# Mutating a minibinder against a DsrE/DsrF-like family protein

The target is a DsrE/DsrF-like family protein: MPKQMNFIVSENSFEKFGMMVILGTTGAAMETQMNFFFTFWGLFLLKRSYNPGVAKMPFPFKKMGGTMFKKMLKGFGYDDMWEMIKDGVEEGKIKLYPCSMTMDLLRIKRKSMHKFVEEPVGAAAFLEMCDNADSVISL

The starting binder is: SWKQTFVNFFKAQNAIAKRAKKIKGPPSSESIFKLIQLQISGTREIFSIIRNGKKMSQAELDKRMAEALEKFLKEADAILKKMEKEAAEAAAN

All structures and outcomes described here are computed predictions, and none comes from a measurement.

## The two contact helices

The first variant is R44→E, in the binder's second helix. R44 rests against target M19 and sits near the like charge of target K16. The variant shows essentially unchanged predicted binding. E44 still touches M19, and since reversing the charge brings no clear gain, repulsion from K16 probably costs little. The starting design remains the best design so far.

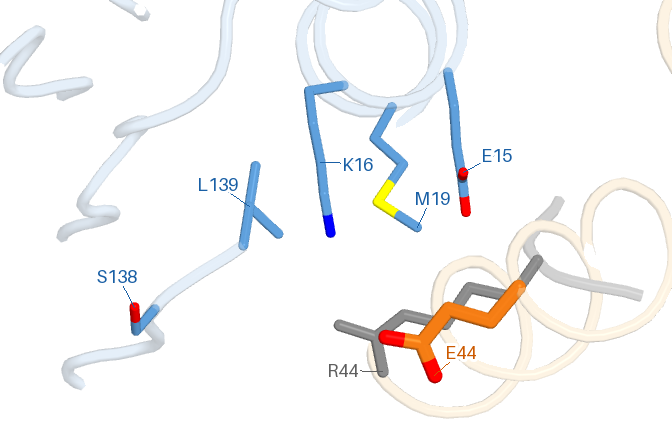
R44→E near target K16 and M19, with the old side chain in gray, the new one in orange and target residues in blue. The close-ups each come from a single predicted structure, whose polar contacts are dashed; some don't hold up in repeat predictions, and the text doesn't count them.

Next comes Q39→R + M83→R. Binder Q39, in helix 2, lies against target I22, L23 and T26 and hydrogen-bonds to T26, while M83, in helix 3, touches target M30. The pair likely makes a far looser binder, by prediction, than the best design so far. No reliable bound arrangement emerges. Long, charged side chains plausibly suit this largely nonpolar surface poorly, though either mutation could be responsible.

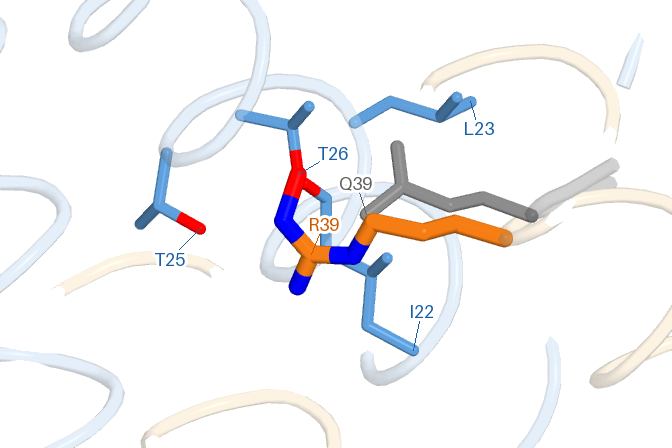
Q39→R beside target I22, L23, T25 and T26.

Consider F6→W + F10→R, in helix 1. Binder F6 contacts target F14, F61 and M72, and binder F10 sits among target F14, G18, I22, F76 and M81. This combination is predicted to worsen binding greatly, and the binder's placement becomes uncertain. Burying a charge at position 10 is a likely cause, but the larger tryptophan may also crowd its neighbours.

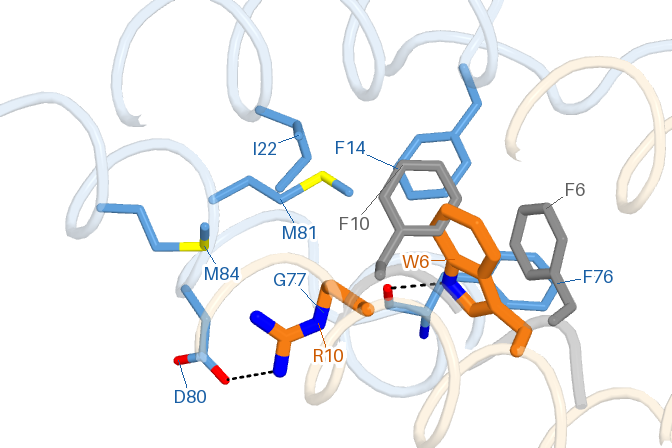
F6→W + F10→R among target residues including F14, I22, F76 and M81.

Q39→L changes only the glutamine that meets target I22, L23 and T26. Adding it to the binder is expected to make binding much weaker. The variant has no dependable docking position from which to read contacts. Leucine is uncharged and close to glutamine in size, which suggests that the site depends on the amide's shape or its hydrogen bond to T26.

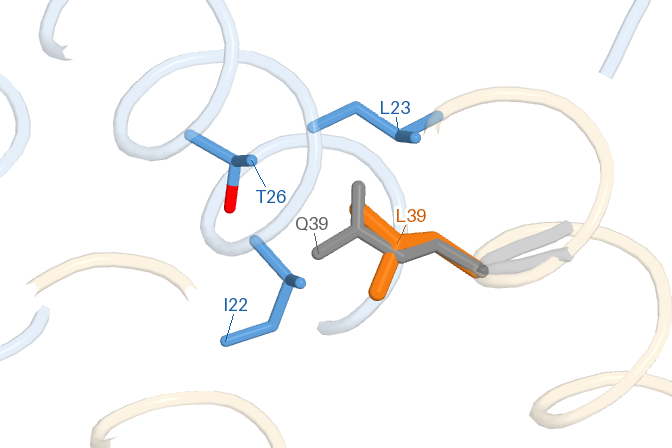
Q39→L with target I22, L23 and T26.

F6→L + A17→T alters two helix 1 residues, the ring that meets target F14, F61 and M72 and the alanine against target T25. As modelled, this variant may well bind less tightly than the best design so far. L6 retains only F61. T17 keeps T25 and adds a hydrogen bond to target T26, and binder R44 gains one to the backbone of target S138. Lost aromatic packing may outweigh these bonds, although the two mutations are not tested separately.

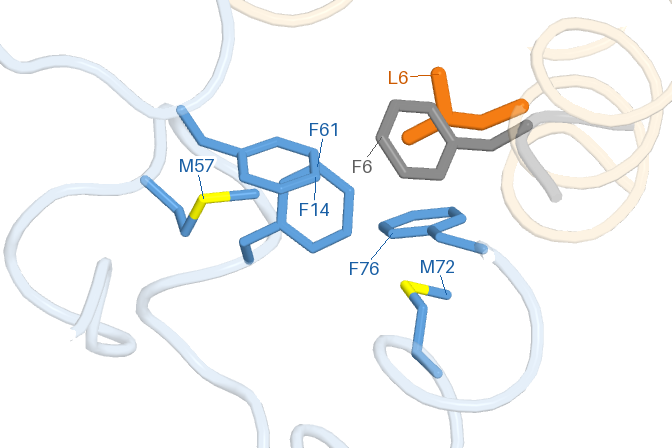
F6→L amid target F14, M57, F61, M72 and F76.

In Q13→Y + T43→K, the original helix 1 glutamine touches target I22 and the helix 2 threonine touches target M19. The variant shows much poorer predicted binding, with no trustworthy placement on the target. Both replacements are larger, so crowding at either site could explain this, as could a lysine charge pressed against methionine.

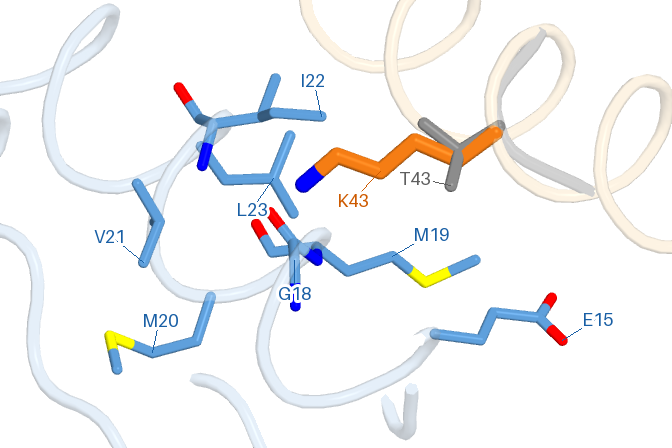
T43→K, with the variant laid onto the earlier design's pose, near target E15, M19, I22 and L23.

## Around target T26 and M30

L35→K replaces a helix 2 leucine that leans on target T26 and M30. The mutation is predicted to make a much looser binder than the best design so far. The complex is too uncertain to show new contacts. Leucine presumably covers the methionine and the threonine's methyl group well, whereas lysine would have to shed water from its charged tip to be buried there.

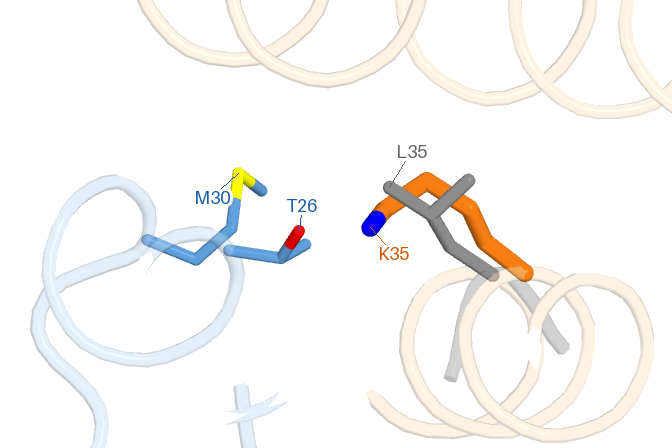
L35→K next to target T26 and M30.

Now consider P26→F, in the loop between the binder's first two helices, where the proline makes no lasting contact with the target. It tends to leave predicted binding alone. F26 finds no stable partner either. Elsewhere, binder K11, I32 and F33 gain contacts with target G75, M1 and M5 respectively, while binder L35 loses target T26 and M30. These shifts may cancel, and the mutation is not kept.

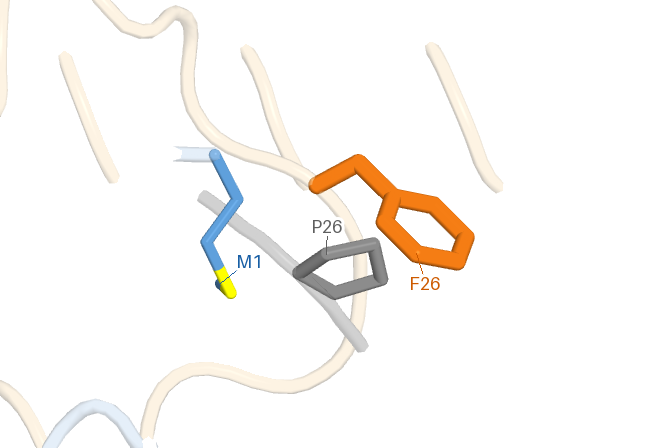
P26→F shown with target M1.

A17→F puts a large ring in place of the helix 1 methyl group that touches target T25. Adding it should make binding far weaker, according to the prediction. No convincing complex results, probably because the helix runs too close to the target here to admit a phenyl ring.

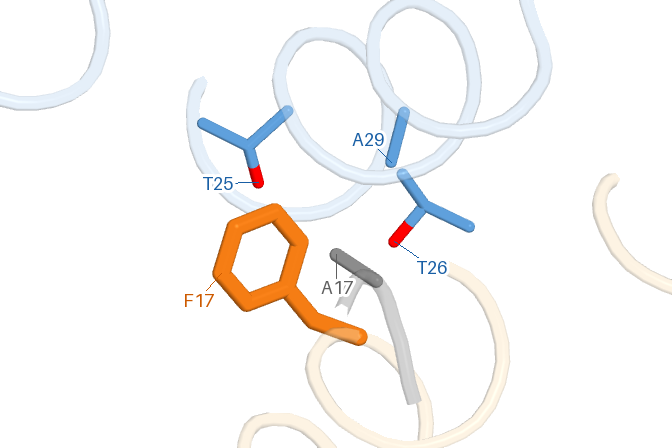
A17→F beside target T25, T26 and A29.

## Aromatic and aliphatic contacts along the helices

K11→W + F47→H changes both contact helices. Binder K11 only grazes target F76, whereas binder F47 lies against target F14, E15 and P58. This variant is expected to bind far less tightly than the best design so far, and its position on the target is unresolved. The smaller, more polar histidine may fill the F47 site poorly, but an effect of the bulky tryptophan cannot be excluded.

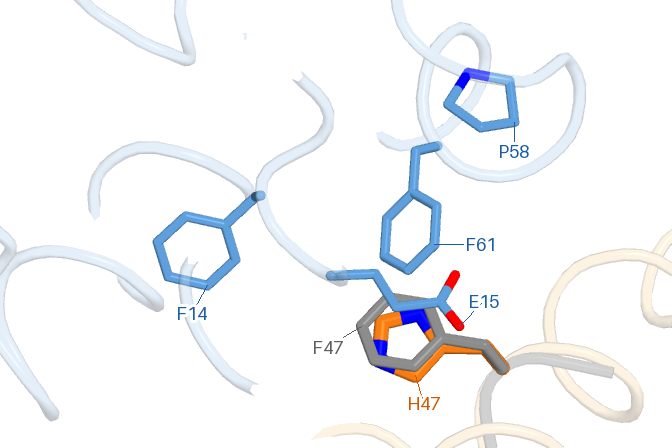
F47→H among target F14, E15, P58 and F61.

L35→N returns to the leucine over target T26 and M30, this time with a neutral amide. The variant shows much poorer computed binding, again without a well-defined complex. Charge alone therefore cannot account for both results at position 35. The simpler inference is that lysine and asparagine each lack the branched, wholly nonpolar side chain that leucine supplies.

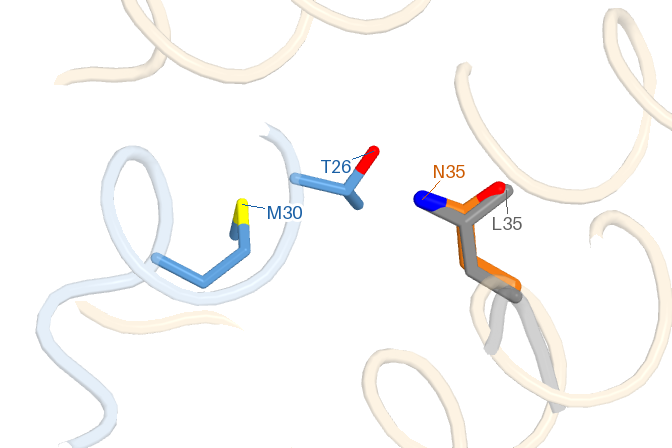
L35→N next to target T26 and M30.

## Helix 1 and the target's P60–F61 loop

W2→V + F10→Y shrinks the tryptophan against target P60 and F61 and adds a hydroxyl to the ring among target F14, G18, I22, F76 and M81. In the prediction, the pair makes the binder neither tighter nor looser, and it is not carried forward. V2 keeps P60, and Y10 keeps F14 and M81. Binder K3 picks up target F61, and binder R44 hydrogen-bonds to the backbone of target S138. Those gains, together with a ring retained at position 10, may offset the losses.

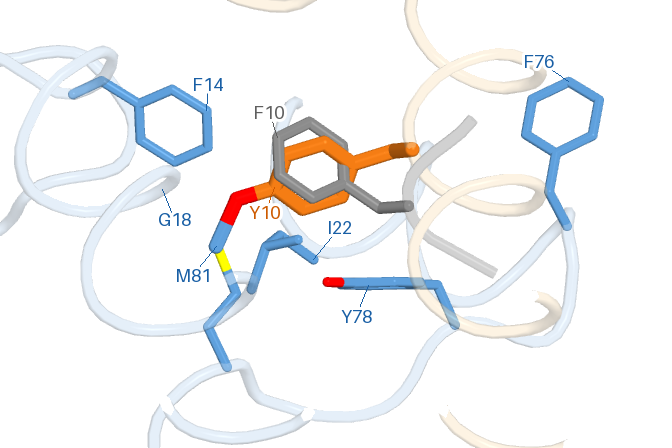
F10→Y surrounded by target F14, G18, I22, F76, Y78 and M81.

Consider K3→P, near the start of helix 1, where the binder's lysine touches target M64. It tends to improve predicted binding, and this variant becomes the best design so far. P3 has no persistent target contact. Binder I36 gains target M30, R44 bonds to the backbone of target S138, and A17 loses target T25. The contacts do not clearly explain the gain, since the S138 bond also appears in variants that do not improve. Proline is often comfortable in a helix's first turn and may steady this end.

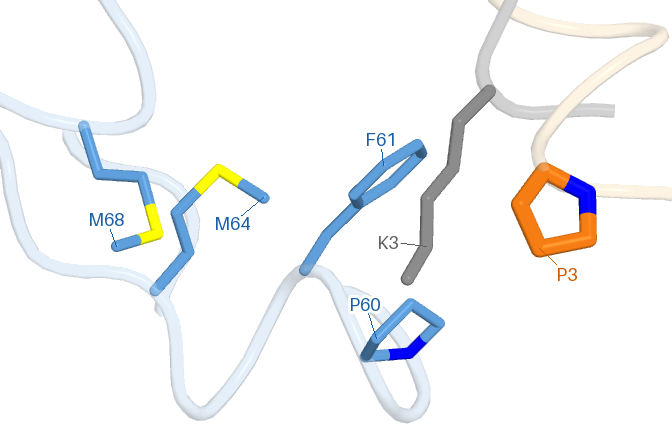
K3→P near target P60, F61, M64 and M68.

With P3 in place, the next variant is F10→D + N14→S. In this background, binder F10 contacts target F14, I22 and F76, and binder N14 touches target Y78. Adding the pair is expected to make binding much weaker, and no credible bound structure remains. Both variants with a charge at position 10 thus fare badly, while the one with tyrosine holds level. This suggests a hydrophobic pocket suited to a ring, though each of them carries a second mutation.

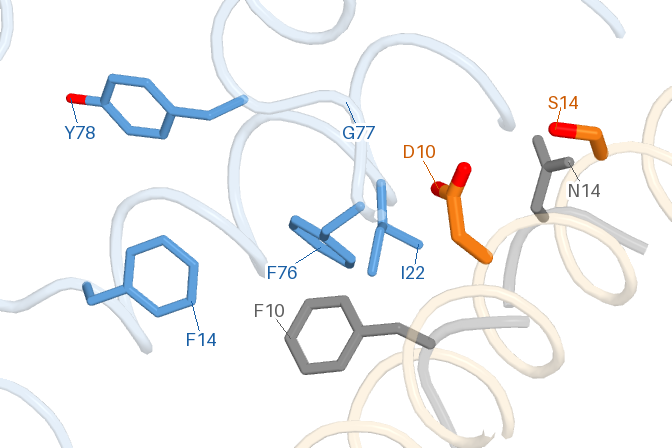
F10→D + N14→S with target F14, I22, F76, G77 and Y78.

## The end of helix 2

I50→L + K54→D is also made on the P3 design. There binder I50, late in helix 2, touches target P58, and K54, in the following loop, has no regular partner on the target. As modelled, this variant may well bind more tightly than the best design so far, and both mutations are kept. L50 reaches target P60 and F61, and D54 meets target F59. Binder W2, A17 and F47 gain target M64, T25 and P58 respectively, while I36 loses target M30. A closer fit along the target's loop is a plausible reason, but neither mutation can be credited alone.

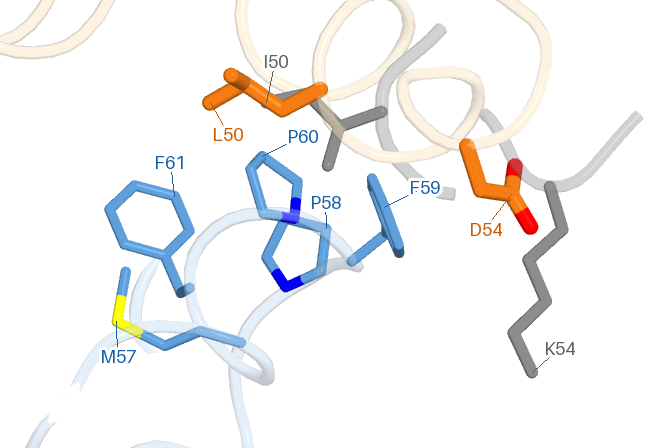
I50→L + K54→D along target M57, P58, F59, P60 and F61.

## Around target I22

Q13→N shortens the helix 1 side chain that touches target I22 by one methylene group. The variant shows better predicted binding and becomes the best design so far. N13 still touches I22, while binder K21 gains target A29 and binder F6 loses target F76. The shorter amide may let the helix settle more comfortably, although such modest contact changes leave the cause open.

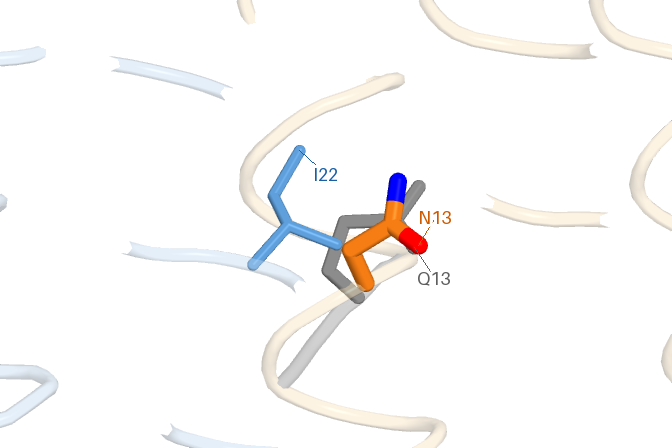
Q13→N beside target I22.

Q39→I, made on the N13 design, replaces the glutamine that contacts target I22, L23 and T26 and hydrogen-bonds to T26. It is predicted to make a far looser binder and is not kept. I39 touches the same residues but cannot form the hydrogen bond. In helix 1, binder F10, N14 and A17 also lose target G18, M84 and T25 respectively. Together with the arginine and leucine variants, this suggests that glutamine's bond helps position the binder in a way that packing alone does not.

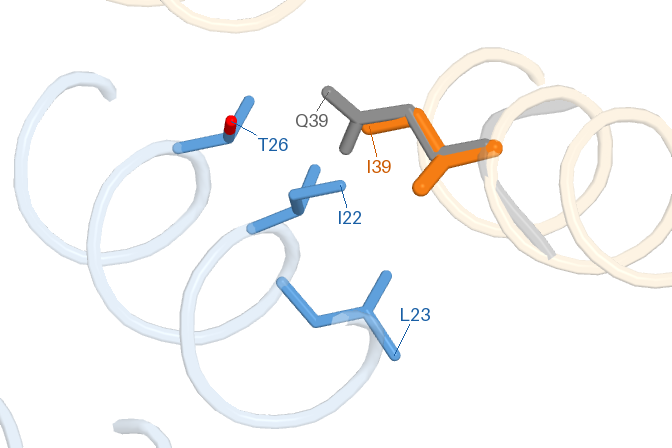
Q39→I with target I22, L23 and T26.

## What the target wants from a binder

The best design overall carries K3→P + Q13→N + I50→L + K54→D. It is predicted to bind far better than the start, and its interface is modelled with confidence.

Its sequence is: SWPQTFVNFFKANNAIAKRAKKIKGPPSSESIFKLIQLQISGTREIFSILRNGDKMSQAELDKRMAEALEKFLKEADAILKKMEKEAAEAAAN

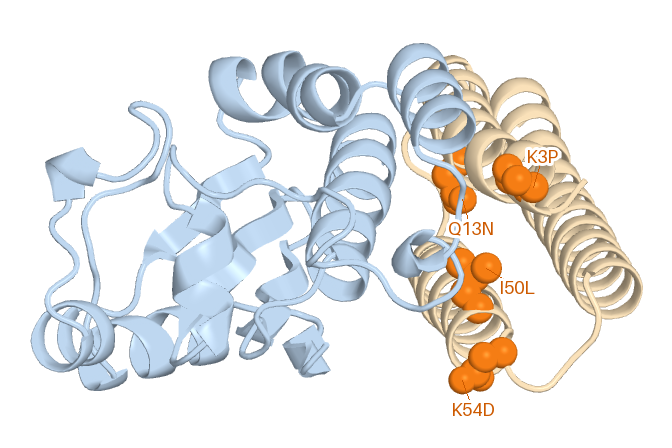
The whole final complex, with the target in pale blue, the binder in pale orange and side chains that differ from the start as orange spheres.

The predictions favor a largely hydrophobic face on two helices, with a well-placed polar group within it. Single mutations give the clearest evidence: binder position 39 prefers glutamine, hydrogen-bonded to target T26, position 35 prefers leucine over target T26 and M30, and position 17 prefers a small side chain against target T25. Paired mutations suggest, less firmly, keeping aromatic rings at binder positions 6, 10 and 47 around target F14.

The predictions also favor proline at binder position 3, the short amide of asparagine at 13, and L50 together with D54 along the target loop from P58 to F61. In the final model, binder I36 and I40 cover target L23 and binder R51 forms a salt bridge with target E15, but no variant tests these positions. Binder position 44 accepts either arginine or glutamate.

The changes to avoid are polar or charged residues at binder position 35, a large ring at 17, and hydrophobic substitutes for Q39, even where the surroundings look nonpolar. Charges at 10, 39 or 43 are also suspect, since each appears only in paired mutations predicted to bind much more weakly.